The surface this binder covers, on an IclR family transcriptional regulator from Alphaproteobacteria, spans two helical stretches and the strands beside them, with a mix of hydrophobic, polar and charged side chains. The binder is a 119-residue nanobody.

Target sequence: MNSKGGVAAVDRAFAIMQAFTHQRPVMTLAEISRVTGLYKSTILRLLGSLEKSYFVVQRADGSYQLGPGLLELASIYQDSFDLRQFVHPTLERLVAETGEGASFFIRHAEMQMCLFRVDGNQTIRDYTIRLGDRRPLDKGASAEAFRKFEDKGGPYTVDDLVVGSFGAVTPEMAALAAPVFGQGNDLVGVITLSGPLSRFDEPAVARLKPILAEQIVTLSRMLGAQPGLFRGV

Starting nanobody: EVQLVESGGGLVQPGRSLTLSCAASGFTVSNSLMGWYRQAPGKQRELVAAINGGDIMYADSVKGRFTISRDNAKNSIYLQMNSLRPEDTALYYCARGWIGKYAFIRIVWGQGTQVTVSS

Backbone model:
């Protein structure tokens, strides 16, 4: 869908908020201008509105950071649809059974986003994934799973359901990914298991695949996937 | 028009049982993700049990004590609540969920029925 018909001032306000990242959580006016390409006078006017709504706040030293108004909106979003209460127990079971970190990704436009995560229970684990992280759909197990399962298909076996990525995104990391289906056999999202490459050798992958497949099939059926979508699982 | 009407709440003593009912109209419960939720004063609403086709899920706090069931002929779901505890006191809601592509979600809620577990 073409979404080019927005309101320029509103789009620029979003651009200001989206300029803040985990690597750059605090910025001066000059830094915001450099990152967004907007004039400082434009940014100041937009910051007036953003501060009024507590989406951005100014620090004592004059720099800016994201504000608590965003937490309120995120909380409302998470509570409205209760997806966490269906998905999170599955992630917990996966971590308990495998020791590796488990994440649930959704697709939005040409990006994927981590909505839920349960960290692995070992000291050396995947630290590259955070809640809310947006990633392109180009590399890695989750991206491949979105591409593979986006169009309706099936029936699927265990070997069909689980895709792997070994050092493709980060040389020291590996992941297995599998789809979660819902009503109408629609792709709801993707669950990954991820951790250090050294723990994802051939015997480990052979053990992890059926574990991941069983969990996503159970979850998918609860969310409305038809029984005939899966074969031999 | 989609409607969900809960009934069966009330005041009970600890250790006793209650059965909640939810009558649905405007859609077929056998083809839907149905659930019971509860909200205690000052707490967030939480899923208690869900049913979809032959698949059933329970919150850990009620597993073994509560049973969700469906009667397709009456287009209804039920929650049998045994061994009730004071912490089960809450407003209980029937809900119909639809979870589709890219985690698009719709939920229809009933009005709720109060369960109070007290000596």
């Amino acid at each position: 869908m073409n979404s080019k018909g927005g309101v320029a001032a509103v789009d620029r306000a979003f651009a200001i908020m989206q300029a803040f990242t985990h690597q750059r959580p605090v910025m001066t006016l000059a830094e915001i201008s450099r990152v967004t390409g907007l004039y400082k006078s434009t940014i100041l006017r937009l910051l007036g509105s953003l501060e009024k709504s507590y989406f951005v706040v100014q620090r004592a030293d004059g720099s800016y950071q994201l504000g608590p108004g965003l937490l309120e909106l995120a909380s409302i979003y998470q509570d409205s649809f209760d997806l966490r209460q269906f998905v999170h127990p599955t992630l917990e079971r996966l971590v308990a059974e495998t020791g590796e970190g488990a994440s649930f990704f959704i697709r939005h436009a040409e990006m994927q986003m981590c909505l839920f995560r349960v960290d692995g229970n070992q000291t050396i684990r995947d630290y590259t994934i955070r809640l809310g992280d947006r990633r392109p759909l180009d590399k890695g197990a989750s991206a491949e799973a979105f591409r593979k399962f986006e169009d309706k298909g099936g029936p699927y076996t265990v070997d069909d359901l689980v895709v792997g990525s070994f050092g493709a995104v980060t040389p020291e990391m590996a992941a297995l990914a599998a789809p979660v289906f819902g009503q109408g056999n629609d792709l709801v999202g993707v669950i990954t298991l991820s951790g250090p490459l050294s723990r994802f050798d051939e015997p480990a992958v052979a053990r992890l695949k059926p574990i991941l497949a069983e969990q996503i099939v159970t979850l998918s059926r609860m969310l409305g996937a038809q029984p005939g979508l899966f074969r031999g699982v | 028009e989609v409607q969900l009407v809960e009934s069966g709440g009330g005041l009970v003593q600890p250790g006793r049982s209650l059965t909640l009912s939810c009558a649905a109209s405007g859609f077929t419960v056998s083809n839907s993700l149905m659930g019971w939720y509860r909200q205690a004063p000052g707490k967030q609403r939480e899923l208690v049990a869900a049913i979809n086709g032959g698949d059933i899920m329970y919150a850990d706090s009620v597993k073994g004590r509560f049973t969700i069931s469906r009667d397709n002929a009456k287009n209804s779901i039920y929650l049998q609540m045994n061994s009730l505890r004071p912490e089960d006191t809450a407003l209980y809601y029937c809900a119909r969920g639809w979870i589709g592509k890219y985690a698009f979600i719709r939920i229809v809620w009933g009005q709720g029925t109060q369960v109070t577990v007290s000596s």

All structures and effects on binding here come from computation, and none is measured. Numbering is sequential along each chain, with no antibody scheme applied. Mutations are always in the nanobody, and each variant is built on the baseline, meaning the best design so far.

Q: How does N31S/G100R compare with the starting design in affinity for the target?

A: It is predicted to fall short. In CDR3, Gly100 only grazes the target, whereas Arg100 forms a salt bridge with target Asp186 and lies against target Gln183, hydrogen bonding to its backbone. In CDR1, Ser31 loses Asn31's faint contact with that glutamine. The new contacts look attractive and do not explain the decline.

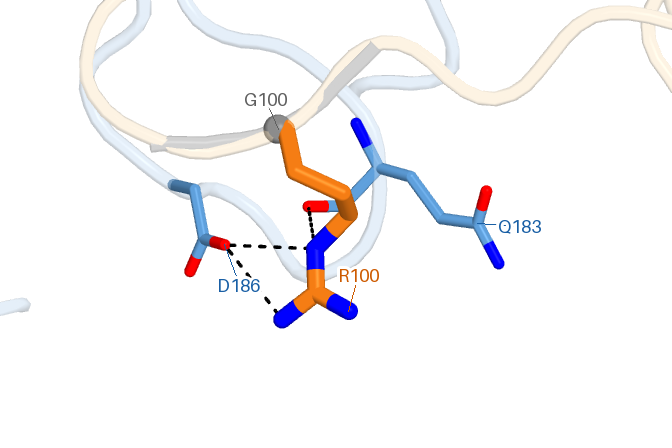
G100R beside target Gln183 and Asp186, with the old side chain gray, the new one orange and target residues blue. These views use one predicted model apiece and draw its polar contacts as dashes; some don't hold up in repeat predictions, and the text doesn't count them.

Q: Does G100L/Y102H make the nanobody less effective at binding?

A: Yes, the prediction is weaker. Leu100 finds no lasting partner. His102 hydrogen bonds to the backbone of target Arg107, but loses Tyr102's packing there and its backbone bond to target Leu187. Although binder Phe104 gains target Phe81, binder Trp98 and Ile99 let go of target Gln183, and Ile99 also leaves target Leu83, suggesting a disturbance along CDR3.

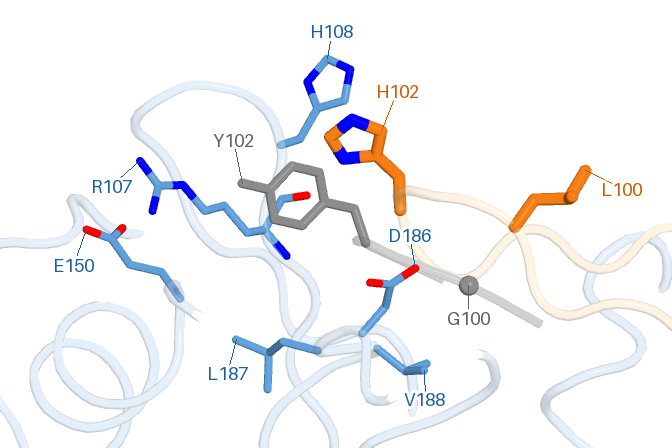
G100L/Y102H near target Arg107, Asp186, Leu187 and Val188.

Q: Does I105V/I107M cost us anything in binding?

A: No, it gains predicted binding and becomes the baseline. In CDR3, the shorter Val105 keeps Ile105's contact with target Phe81 but drops target Leu83, while Met107 rests against target Asp82 as Ile107 did. A smaller side chain or a more flexible one may settle more easily here, but no new contact accounts for the gain.

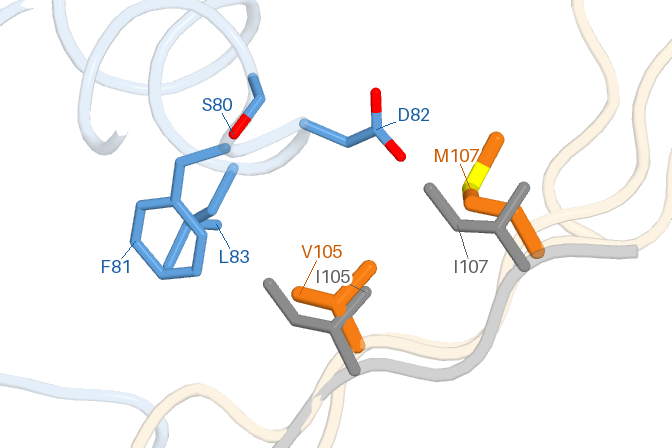
I105V/I107M with target Phe81, Asp82 and Leu83.

Q: Where does L33K/Y102W stand against the baseline in affinity?

A: Far below it, by prediction. In the baseline, CDR1's Leu33 lies against target Phe86, and binder Tyr102 against target Arg107. The variant cannot be placed reliably on the target, so its contacts are unknown. A charged lysine beside the phenylalanine could be costly to bury, though the bulky tryptophan may also contribute.

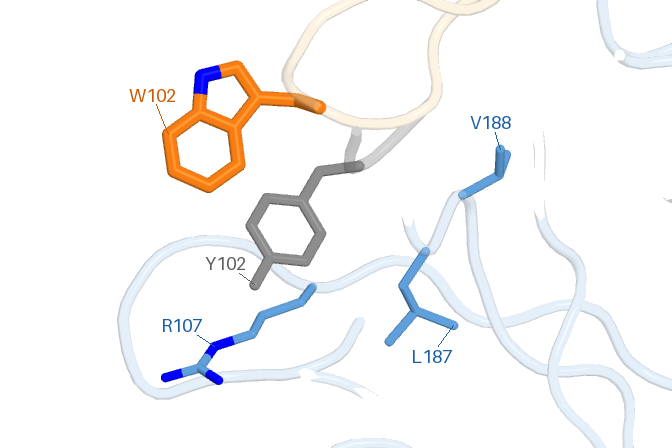
Y102W laid onto the earlier design's pose, near target Arg107, Leu187 and Val188.

Q: Is the nanobody a less effective binder with N52S/W98N?

A: Yes, it is expected to be. In CDR2, Ser52 preserves Asn52's packing and hydrogen bond at target Met222, and adds a bond to the backbone of target Arg221. But Asn98 only brushes target Gln183, where Trp98 offered a broad ring, and binder Ile99 loses target Phe86. The lost packing may outweigh the added bond.

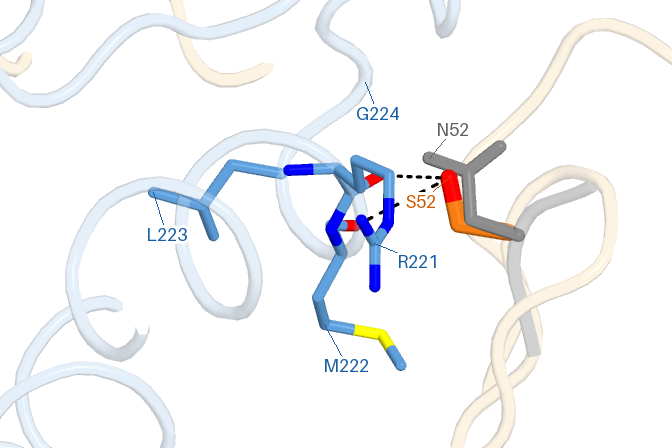
N52S beside target Arg221 and Met222.

Q: Do we give up any binding with L33W/M107L?

A: Yes, a great deal of predicted binding is lost. Binder Leu33 and Met107 meet target Phe86 and Asp82 respectively, but their replacements yield no trustworthy bound arrangement. Tryptophan may be too large for position 33, although we cannot separate its effect from the leucine's.

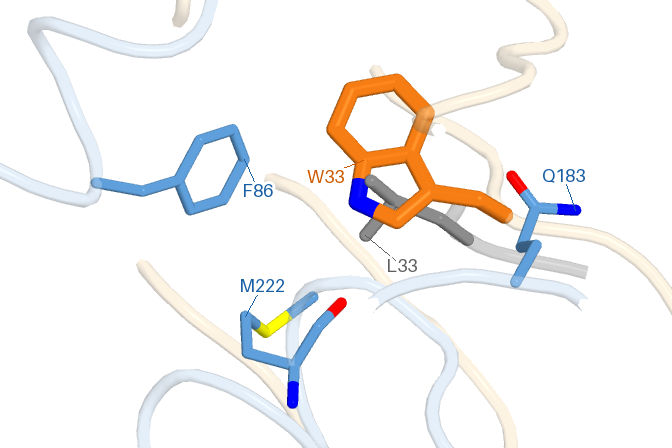
L33W with target Phe86, Gln183 and Met222.

Q: How does the affinity of I99V/Y102N compare with the baseline's?

A: It is predicted to outperform the baseline, and both mutations carry forward. Val99 gives up Ile99's contact with target Phe86 but stays among target Leu83, Val188 and Leu223, keeping its backbone bond to target Gln183. Asn102 sheds the tyrosine's packing against target Arg107 and keeps the backbone bond to target Leu187. Binder Met57 also loses target Met222. Smaller side chains apparently suffice to hold this loop, but the contacts leave the gain unexplained.

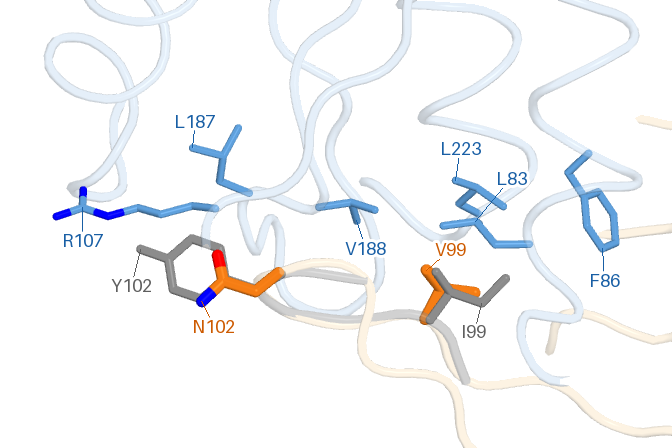
I99V/Y102N among target Leu83, Phe86, Arg107, Leu187, Val188 and Leu223.

Q: Does D55E/G97I render the nanobody less effective at binding?

A: No, it is modelled as more effective, and this is our new baseline. In CDR2, Asp55 hardly reaches target Arg221 and Met222, while the longer Glu55 lies against both. In CDR3, Ile97 meets target Phe86, where glycine made no steady contact. Binder Leu33 gains target Leu223, and binder Met57 trades target Pro89 for Met222, while framework Arg45 loses a hydrogen bond to target Gln85. Fuller coverage of the hydrophobic helical surface is a plausible reason, and either mutation could supply it.

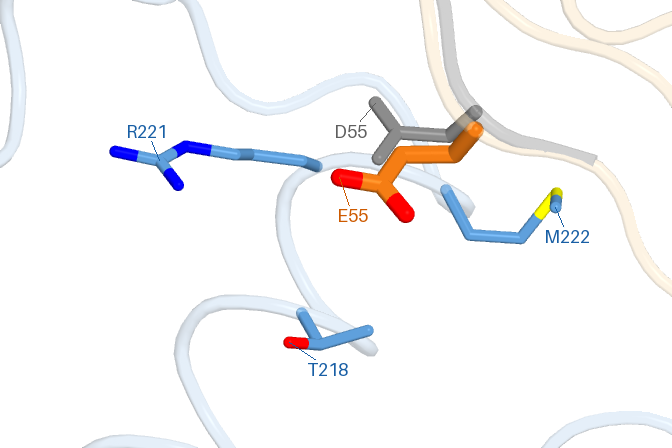
D55E beside target Thr218, Arg221 and Met222.

Q: Is there a cost in binding for A103M/M107H?

A: Yes, computed binding drops. Binder Ala103 touches target Phe81 and bonds backbone to backbone with target Val188. Met103 also reaches target Leu83, Ile106 and Leu115, but loses that bond, while His107 keeps Met107's contact with target Asp82. Making room for the longer side chain at 103 may shift the loop.

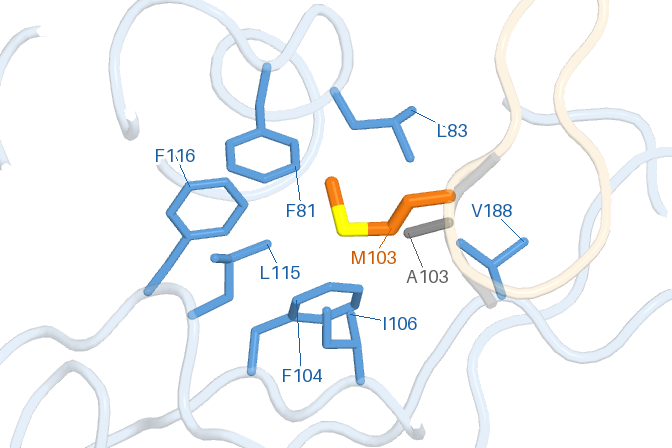
A103M among target Phe81, Leu83, Ile106, Leu115 and Val188.

Q: How does N102Y/V105R measure up to the baseline in affinity?

A: It is predicted to fall far short. In this baseline, binder Asn102 touches target Arg107, and binder Val105 rests on target Leu83. Tyr102 adds packing with target Phe146 and Leu187. Arg105 abandons the target's Leu83 for a hydrogen bond to its Ser80 backbone and a salt bridge with its Asp82, which also bonds to framework Tyr37. Meanwhile binder Val99 loses target Leu83, and binder Met107 loses target Asp82. The polar gains seem a poor exchange for the lost packing.

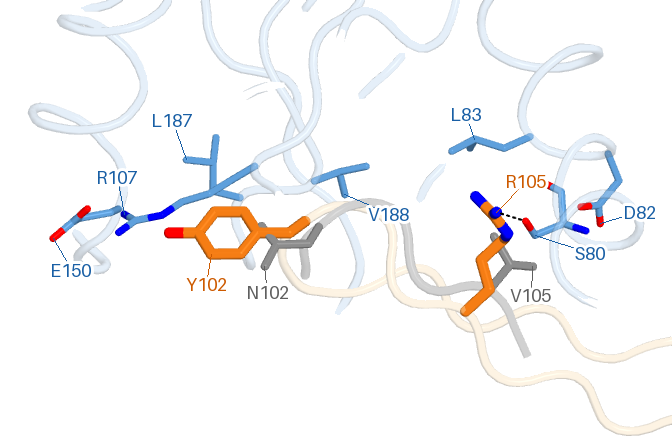
N102Y/V105R with target Ser80, Asp82, Leu83, Arg107 and Leu187.

Q: Does L33F/N52H leave us with a less effective binder?

A: Yes, according to the prediction. Phe33 meets target Phe86, Met222 and Leu223, just as Leu33 does. His52 retains Asn52's contacts with target Met222 and adds target Gln183 and Gly224. However, binder Ile97 comes off target Phe86, so the larger rings may be crowding an already filled patch.

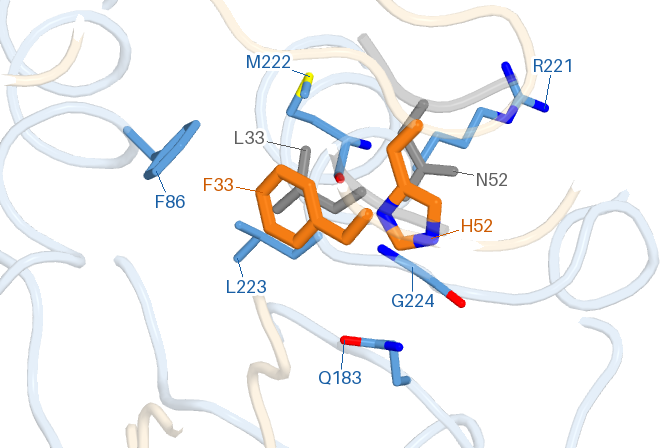
L33F/N52H near target Phe86, Gln183, Met222, Leu223 and Gly224.

Q: Does N52S/V105D cost us any binding?

A: Yes, the predicted loss is large. Ser52 again adds a bond to the backbone of target Arg221, but Asp105 loses Val105's hold on target Leu83 and finds no steady substitute. The nanobody shifts: its Tyr37 bonds to target Asp82, while CDR3 loses backbone bonds to target Gln183 and Leu187 and packing against target Asp186. A carboxylate probably sits badly near both a leucine and another acid.

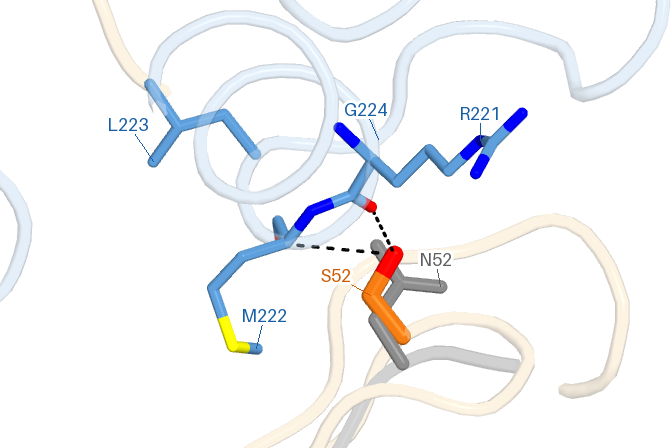
N52S with target Arg221, Met222, Leu223 and Gly224.

Q: How does N52L/M57G fare against the baseline in affinity?

A: Its computed affinity is far lower, and no dependable placement emerges. Leucine's side chain cannot make binder Asn52's hydrogen bond to the backbone of target Met222, and glycine cannot replace binder Met57's packing against target Phe86 and Met222. Either change could loosen CDR2.

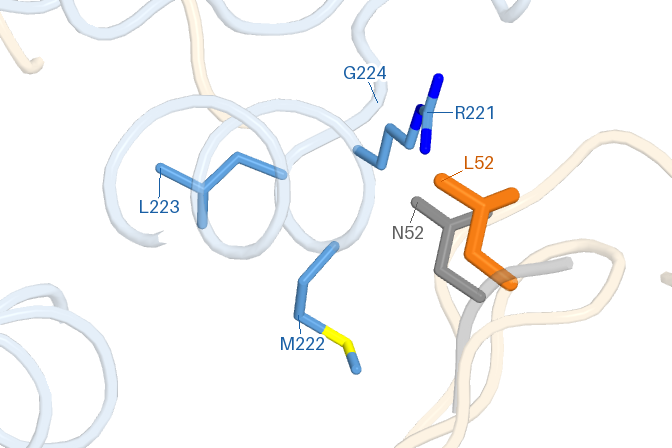
N52L near target Arg221, Met222 and Leu223.

Q: Is binding less effective with E55T/A103S?

A: Yes, it is modelled as less effective. Thr55 keeps Glu55's contact with target Met222 but loses target Arg221. Ser103 retains the alanine's contacts and adds a hydrogen bond to the backbone of target Val188. Glutamate's reach and charge may be missed, or a hydroxyl may suit the hydrophobic surroundings of position 103 poorly.

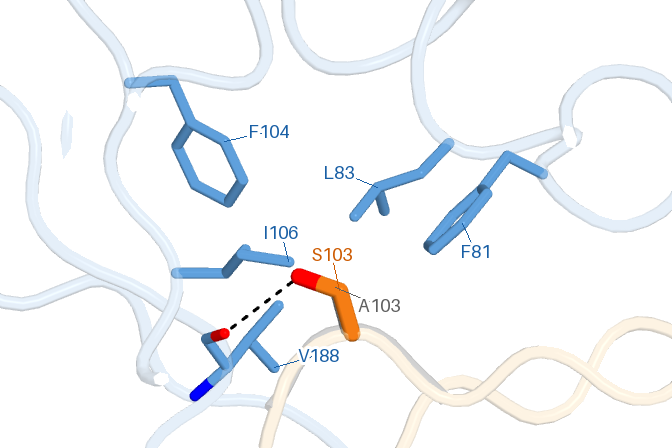
A103S beside target Phe81, Leu83 and Val188.

Q: Do we lose any binding with A103V/V105K?

A: Yes, predicted binding falls sharply. Val103 adds target Leu83 and Ile106 but forfeits the backbone bond to target Val188, and Lys105 leaves target Leu83 without finding a stable partner. Binder Asn102 loses its bond to target Leu187, and binder Met107 leaves target Asp82, which again bonds to framework Tyr37. As with arginine and aspartate, a charge at 105 is the likely problem, though each comes with a second mutation.

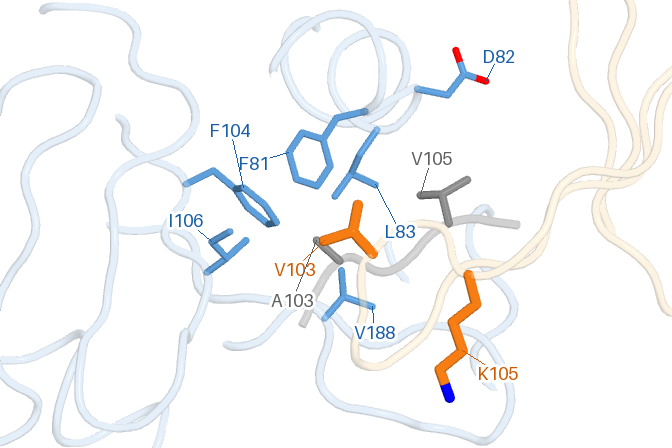
A103V/V105K among target Phe81, Asp82, Leu83, Ile106 and Val188.

Q: How does N52F/A103Y compare with the baseline in affinity?

A: It is expected to trail by a wide margin. Phe52 touches target Gly224 but loses Asn52's bond and packing at target Met222, which binder Leu33 also leaves. Tyr103 swaps target Phe81 for Leu83 and Ile106 while keeping its backbone bond, and binder Ile97 gains a hydrogen bond to target Gln183. The looser hold on the target's methionine, or the bulk of either ring, may be responsible.

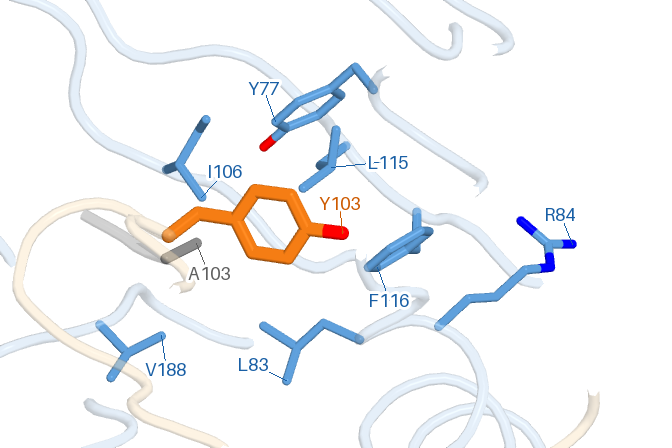
A103Y near target Leu83, Ile106 and Val188.

The best design overall carries D55E/G97I/I99V/Y102N/I105V/I107M. It is predicted to bind far better than the starting nanobody, and its interface is modelled with confidence.

Final nanobody: EVQLVESGGGLVQPGRSLTLSCAASGFTVSNSLMGWYRQAPGKQRELVAAINGGEIMYADSVKGRFTISRDNAKNSIYLQMNSLRPEDTALYYCARIWVGKNAFVRMVWGQGTQVTVSS

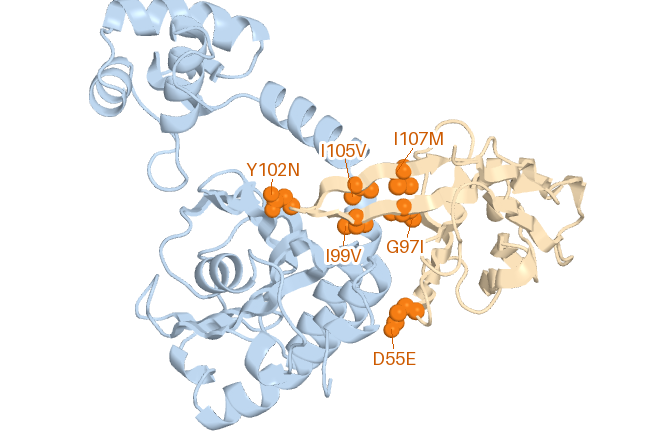
The final complex, with the target pale blue, the binder pale orange and side chains that differ from the start as orange spheres.

On the helical surface, the predictions favor medium-sized hydrophobic side chains around target Phe86, Met222 and Leu223. Binder Leu33, Met57 and Ile97 supply these, helped by Leu47 and Ala50. Alongside them, a compact hydrogen bond donor, binder Asn52, meets the backbone of target Met222, and the long, acidic binder Glu55 reaches target Arg221.

Along the strands, they favor a CDR3 whose backbone pairs with target Gln183, Leu187 and Val188 through the modestly sized binder residues Val99, Asn102 and Ala103. Binder Trp98 lies against target Gln183, the small hydrophobic Val105 against target Leu83, and the flexible Met107 against target Asp82.

Because the mutations come in pairs, these preferences for single positions remain inferences. The predictions argue against charge at binder position 105, charge or aromatic bulk at 33, large hydrophobic residues at 52, stripping away Met57, and enlarging Gly100 or Ala103. They favor preserving the hydrophobic packing and backbone pairing over adding salt bridges or side-chain hydrogen bonds.